# Nanobody substitutions against an Hsp20 family protein

The target is an Hsp20/alpha crystallin family protein from a Lentisphaerota bacterium.

Target sequence: MRFIMTDSANKITSNQSAIENIEIMPPVDILEDNEAFTMHFEVPGSNASSVKLEVENGILSLECASTLRRGKRPVLFKRIFRLSRAVDVNKITAKSADGVLTLVLPKAEHVKPIKIAVS

Starting nanobody, numbered sequentially: QVQLQESGGGLVQPGGSLRLSCAASGSISNLESIGWYRQDPGKGRELVALIFSDGILLYAGSVKGRFTISRDNAKNTVYLEMSSLKPEDTAVYYCNASVRISPYRLESFWGQGTQVTVSS

Predicted complex (target, then binder):
Amino acid sequence: MRFIMTDSANKITSNQSAIENIEIMPPVDILEDNEAFTMHFEVPGSNASSVKLEVENGILSLECASTLRRGKRPVLFKRIFRLSRAVDVNKITAKSADGVLTLVLPKAEHVKPIKIAVS
Amino acid sequence: QVQLQESGGGLVQPGGSLRLSCAASGSISNLESIGWYRQDPGKGRELVALIFSDGILLYAGSVKGRFTISRDNAKNTVYLEMSSLKPEDTAVYYCNASVRISPYRLESFWGQGTQVTVSS
């Protein structure tokens, strides 16, 4: 992934217009096993306090402010996904570390393989 | 790589109609979503409409009932039929596609945009 590295976010005062964000749709890696989907969003210059995540009607919305700049314009990561119906949206967790936002999206119990014991 | 080419923009009077087209080419066999965003000068890009790979459609509330997104898979083309156009619909309209470029990785791609201007 290539990024333009910049300083911290601009301050907006009462007498100045806000500088427009450069909006980037971050790349994402999606992995799946029997228990969950895992998503890794590449969002450099972000942290947990700058991340906004919402799920509504099976649609995941990500918005994440970044310390990165392209020239004077701050970077804003934005992305929208349609979640699989297998996902238990009430159990989604998220962790932000080292410019990667990781979501774990557990599958609902009724869609998981049933292990059958043999005696 | 994915290439997206928009067409169909132009000048139209309020209440008029336009049809935008986005032809997709390149490595598009694993298209996860495709659709339209728009951007006014001085503002961010806002979602207009998307088609997901499972056929579900998503519309922005401001265009629902007036705009229709559709897809011709044989031509790898997505359309935005815009009706009852208002001055606030004036924007550059961008086609966007989210594509699985490897077994695990999704990336998005943009067209260069087409201007829609609604004014009397």

All structures and binding effects here are computed predictions, not experimental findings.

## 1. Positions 98 and 107

Changing serine 98 to lysine and glutamate 107 to serine, both in CDR3, is likely a large setback for predicted binding. Ser98 hydrogen-bonds to target Arg79, while Glu107 only grazes target Pro27 and Arg79. The candidate has no reliable pose. Lysine may repel the arginine, although neither substitution is tested alone.

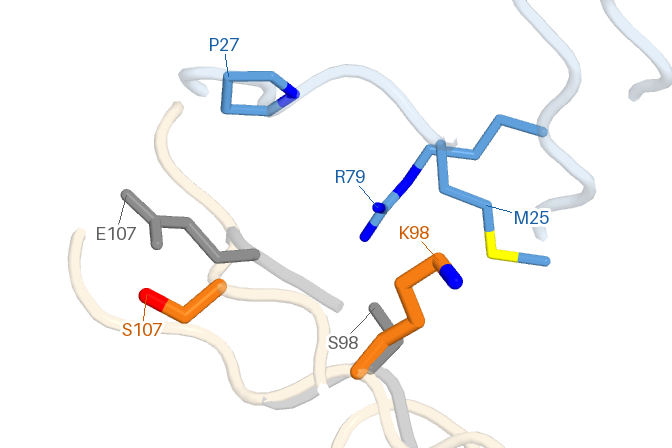
Serine 98 to lysine and glutamate 107 to serine, overlaid on the earlier pose near target Met25, Pro27 and Arg79, with old side chains gray, new ones orange and target residues blue. These views use one predicted model apiece and draw its polar contacts as dashes; a bond that most other predictions lack is treated as absent in the text.

## 2. Positions 54 and 96

With aspartate 54 to methionine in CDR2 and asparagine 96 to tyrosine in CDR3, the candidate probably binds far less strongly, as modelled. Asp54 forms a salt bridge with target Arg82, and Asn96 rests against target Met25. No dependable pose emerges, possibly because of the lost charge or the added bulk.

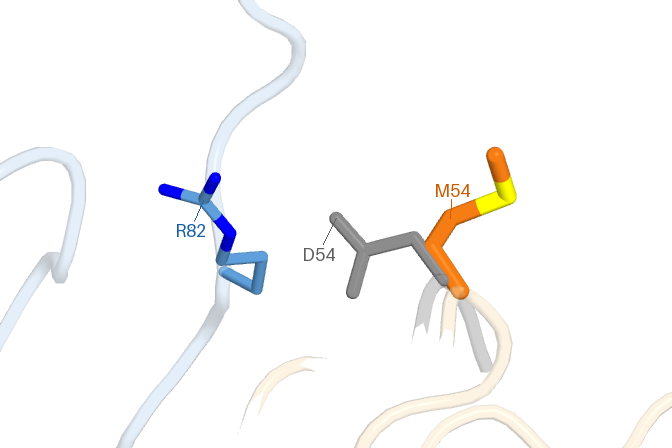
Aspartate 54 to methionine, overlaid on the earlier pose beside target Arg82.

## 3. Position 107

Predicted affinity after glutamate 107 to glutamine stands about level with that of the current lead, still the starting design. Glu107 brushes target Pro27 and Arg79, and glutamine brushes only Arg79. The negative charge apparently contributes little, and the substitution is not kept.

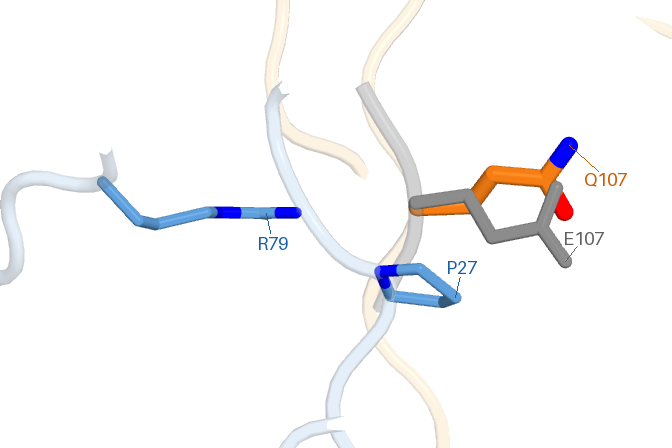
Glutamate 107 to glutamine, with target Pro27 and Arg79.

## 4. Position 104

Tyrosine 104 to valine, in CDR3, is predicted to be a major setback. Tyr104 makes a backbone-to-backbone hydrogen bond with target Ile30 and lies against target Leu31. The candidate adopts a different pose, with valine against target Ile30 and Phe37. A short, branched side chain may support the original arrangement poorly.

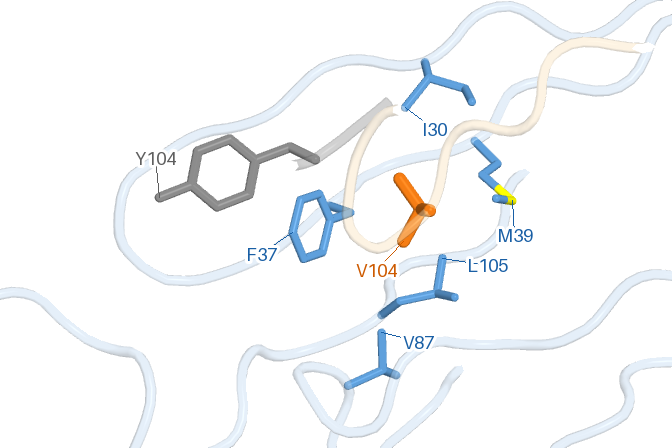
Tyrosine 104 to valine, with the old binder overlaid on the new pose near target Ile30, Phe37 and Met39.

## 5. Position 54

The aspartate 54 to glycine variant is expected to bind much less strongly. The salt bridge to target Arg82 gives way to no stable contact, and the pose shifts. Binder Ile56, Tyr104 and Arg105 also lose their packing against target Arg82, Leu31 and Pro27, respectively, suggesting that the aspartate helps position the whole nanobody.

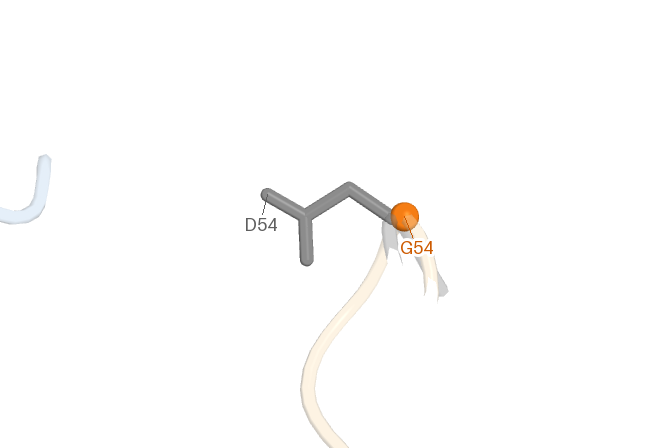
Aspartate 54 to glycine, with the old binder overlaid on the new pose and no target residue close enough to draw.

## 6. Position 56

Computed affinity after isoleucine 56 to arginine, in CDR2, falls far below that of the current lead. Ile56 lies against target Arg82, so the substitution would bring two positive charges together. Repulsion may explain why the candidate finds no convincing pose.

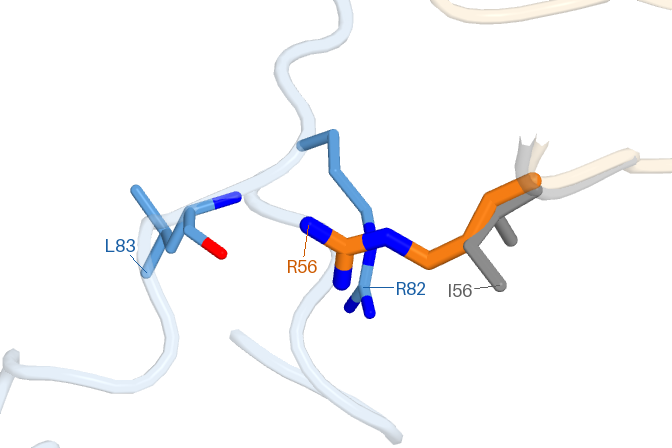
Isoleucine 56 to arginine, overlaid on the earlier pose near target Arg82 and Leu83.

## 7. Position 107

Glutamate 107 to leucine is likely an improvement in predicted binding. Where glutamate made only glancing contacts, leucine packs against target Pro27, while binder Arg105 stops doing so. An aliphatic side chain plausibly suits the nonpolar proline ring. This candidate becomes the current lead.

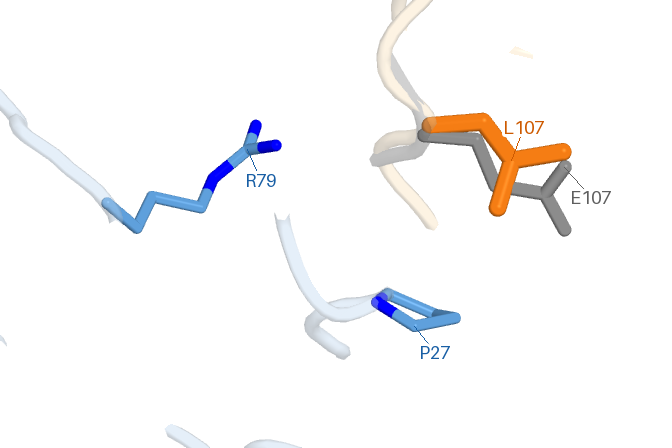
Glutamate 107 to leucine, with target Pro27 and Arg79.

## 8. Positions 52, 105 and 106

Combining phenylalanine 52 to tryptophan in CDR2 with arginine 105 to asparagine and leucine 106 to proline in CDR3 probably weakens modelled binding greatly. Phe52 contacts target Ile59 and Arg82, and Arg105 forms salt bridges with target Asp29 and Glu42. Leu106 pairs its backbone with target Val28 and contacts target Ile30 and Phe81. Asparagine lacks the charge and proline lacks a backbone NH, but the absence of a reliable pose cannot be assigned to one substitution.

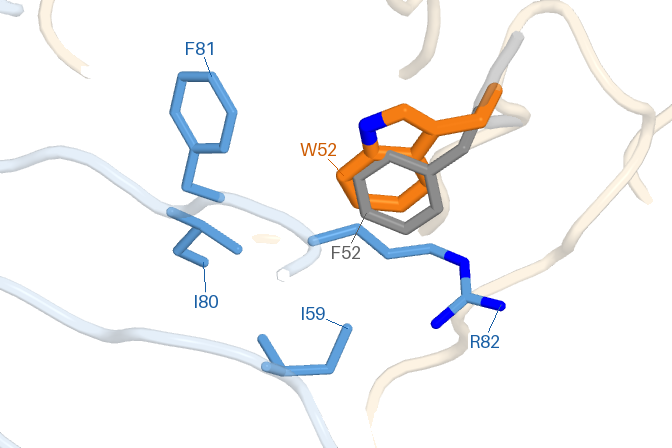
Phenylalanine 52 to tryptophan, overlaid on the earlier pose near target Ile59, Ile80, Phe81 and Arg82.

## 9. Positions 58, 98 and 108

After leucine 58 to methionine in CDR2, with serine 98 to lysine and serine 108 to aspartate in CDR3, predicted affinity stands far below that of the current lead. The original residues meet target Ile59, Arg79 and Met25, respectively. The candidate's pose is unresolved. Lysine may again clash in charge with Arg79, and aspartate may suit the nonpolar Met25 poorly.

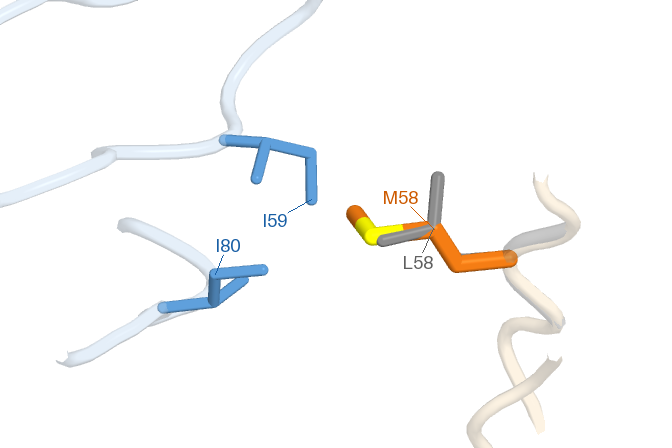
Leucine 58 to methionine, overlaid on the earlier pose near target Ile59 and Ile80.

## 10. Positions 54, 96 and 105

Together, aspartate 54 to glutamine, asparagine 96 to phenylalanine and arginine 105 to tyrosine are predicted to be a severe setback. They remove the charges that pair with target Arg82, Asp29 and Glu42, and add a ring beside target Met25. Any of these could account for the lack of a credible pose.

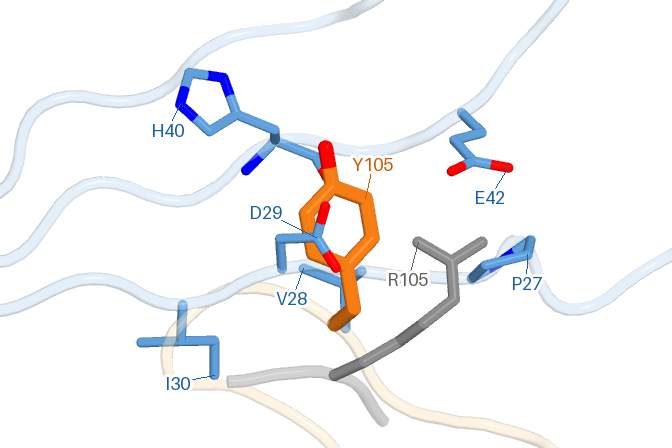
Arginine 105 to tyrosine, overlaid on the earlier pose near target Pro27, Asp29 and Glu42.

## 11. Positions 102 and 107

The variant with serine 102 to glycine and leucine 107 to glutamine, both in CDR3, is expected to bind less strongly. Position 102 has no lasting target contact before or after. Gln107 loses leucine's packing against target Pro27, although binder Arg105 regains that contact. Together with candidates 3 and 7, this points to the loss of leucine, without excluding an effect of glycine.

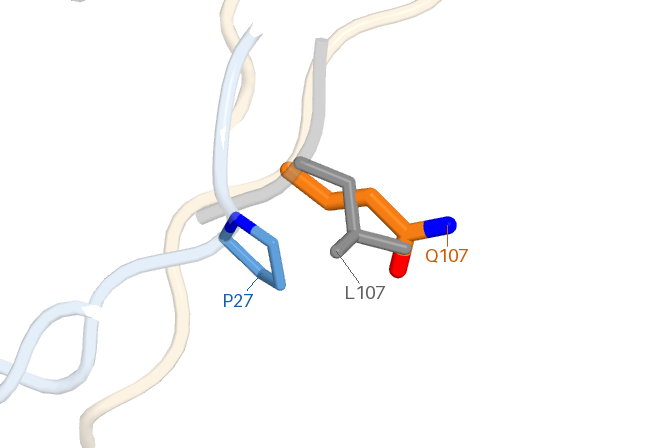
Leucine 107 to glutamine, beside target Pro27.

## 12. Positions 50, 58 and 100

With leucine 50 to valine and leucine 58 to tryptophan in CDR2, plus arginine 100 to valine in CDR3, computed affinity lies far below that of the current lead. Position 50 still skims target Ile80, and position 100 loses a marginal contact with target Ile30. Trp58 keeps target Ile59 and also reaches Ile80, but the pose shifts. Framework Arg45 loses backbone hydrogen bonds with target Glu23 and Lys78, and binder Asn96 leaves target Met25. The larger ring may displace the nanobody, though it is not tested alone.

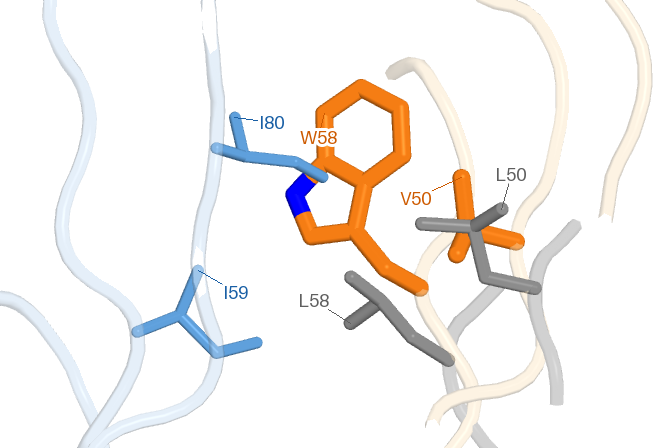
Leucine 58 to tryptophan and leucine 50 to valine, with target Ile59 and Ile80.

## 13. Position 104

Tyrosine 104 to glycine is likely a setback for predicted binding. Glycine retains the backbone hydrogen bond with target Ile30 but loses the packing against target Asp29 and Leu31. The ring therefore appears to contribute beyond the backbone pairing.

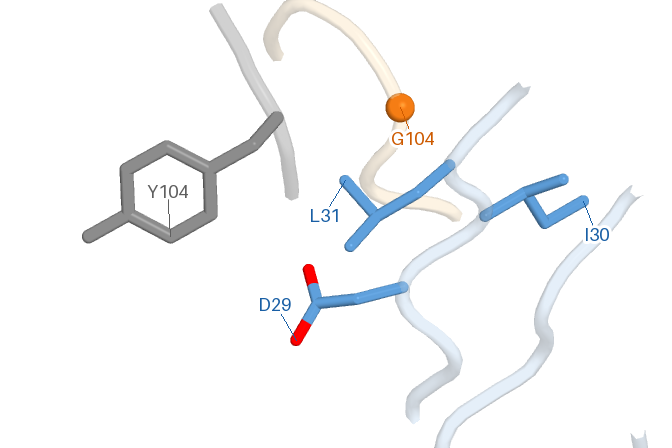
Tyrosine 104 to glycine, with target Asp29, Ile30 and Leu31.

## 14. Positions 98, 104 and 106

A candidate with serine 98 to glutamate, tyrosine 104 to aspartate and leucine 106 to isoleucine is expected to bind far less strongly. The original residues hydrogen-bond to target Arg79, Ile30 and Val28, respectively, and the candidate has no trustworthy pose. Asp104 removes the ring and may repel target Asp29, but the other substitutions could also contribute.

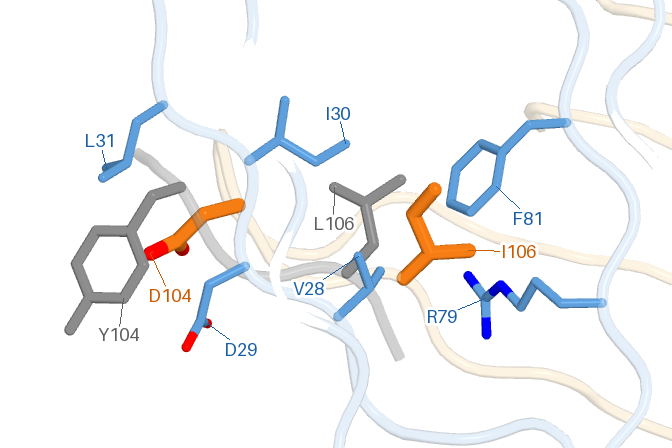
Leucine 106 to isoleucine and tyrosine 104 to aspartate, with target Val28 to Leu31, Arg79 and Phe81.

## 15. Position 107

Modelled affinity after leucine 107 to tyrosine stands below that of the current lead. Both residues pack against target Pro27, so the contacts do not explain the decline. Leucine's size and shape may simply fit better.

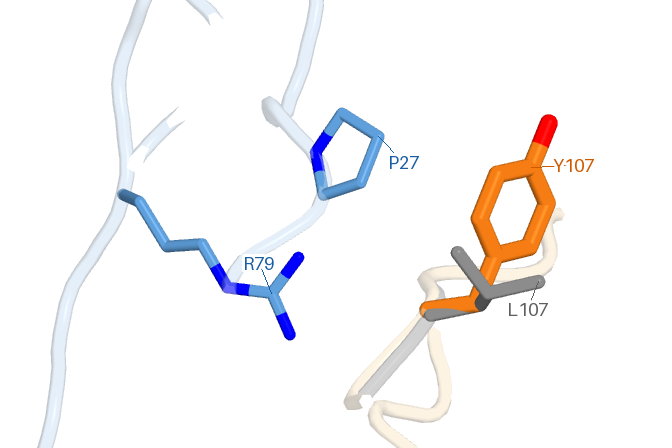
Leucine 107 to tyrosine, with target Pro27 and Arg79.

## 16. Positions 56, 98 and 106

Isoleucine 56 to valine, serine 98 to aspartate and leucine 106 to tyrosine together are a predicted improvement. Val56 stays against target Arg82, and Asp98 replaces serine's hydrogen bond to target Arg79 with a salt bridge. Tyr106 keeps the backbone pairing with target Val28 and the packing against target Ile30 and Phe81, and adds a hydrogen bond involving backbone at Arg79. Framework Leu47 loses contact with target Ile80. The new polar interactions may explain the gain, but none is isolated. All three substitutions enter the current lead.

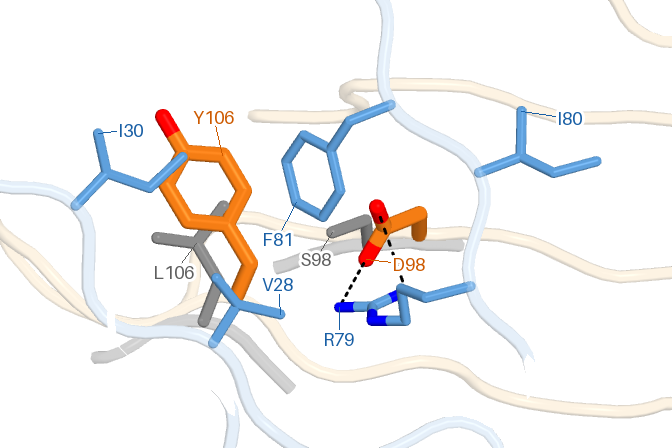
Leucine 106 to tyrosine and serine 98 to aspartate, with target Val28, Ile30, Arg79 and Phe81.

## 17. Positions 32 and 108

With glutamate 32 to aspartate in CDR1 and serine 108 to alanine in CDR3, the candidate probably binds more strongly, as modelled. Position 32 goes from packing against target Phe81 to grazing it, while position 108 stays against target Met25. Alanine may suit methionine's nonpolar surface, but the contacts do not clearly explain the gain. Both substitutions are kept.

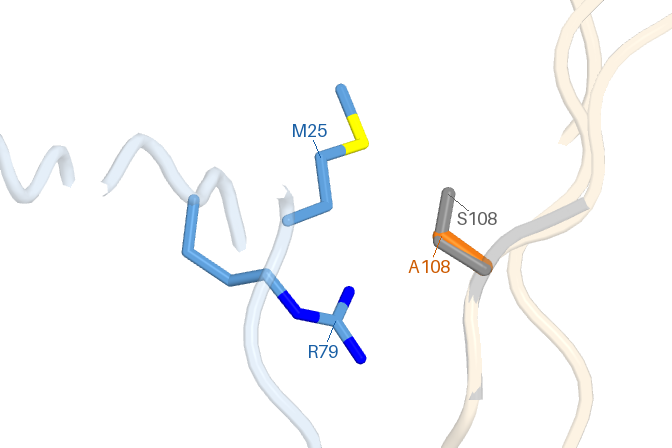
Serine 108 to alanine, with target Met25 and Arg79.

## What the predictions favor

Candidate 17 is the best design overall, with a confidently modelled interface and much stronger predicted binding than the start. It carries Asp32, Val56, Asp98, Tyr106, Leu107 and Ala108.

Final sequence: QVQLQESGGGLVQPGGSLRLSCAASGSISNLDSIGWYRQDPGKGRELVALIFSDGVLLYAGSVKGRFTISRDNAKNTVYLEMSSLKPEDTAVYYCNADVRISPYRYLAFWGQGTQVTVSS

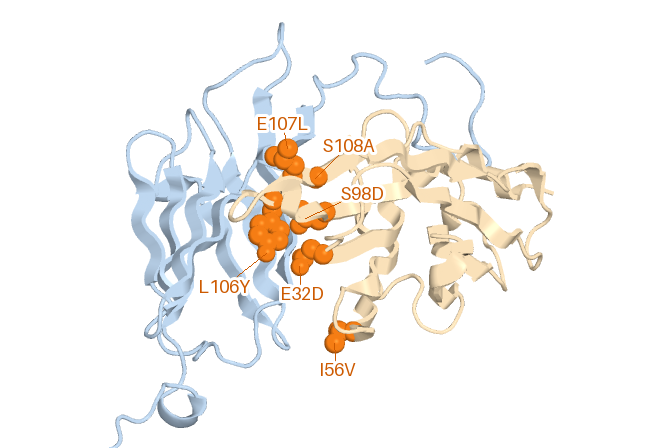
The final complex, with the target pale blue, the binder pale orange and side chains that differ from the start as orange spheres.

The predictions favor a CDR3 whose backbone pairs with target Val28 and Ile30 through positions 106 and 104, with tyrosine at both in the best design. Complementary charges surround this pairing: binder Asp54 meets target Arg82, Asp98 meets target Arg79, and Arg105 meets target Asp29 and Glu42.

Close packing completes the interface. Leucine is the preferred residue tried at 107, against target Pro27. Binder Tyr37, Asn96, Ala108 and Trp110 gather around target Met25, while Phe52 and Leu58 cover target Ile59 and Val56 lies against target Arg82.

The predictions argue against positive charge near target Arg79 or Arg82, removal of binder Asp54, and loss of the ring at 104. Larger rings at 52, 58 or 96, proline at 106 and uncharged residues at 105 also warrant caution, although these appear only alongside other substitutions.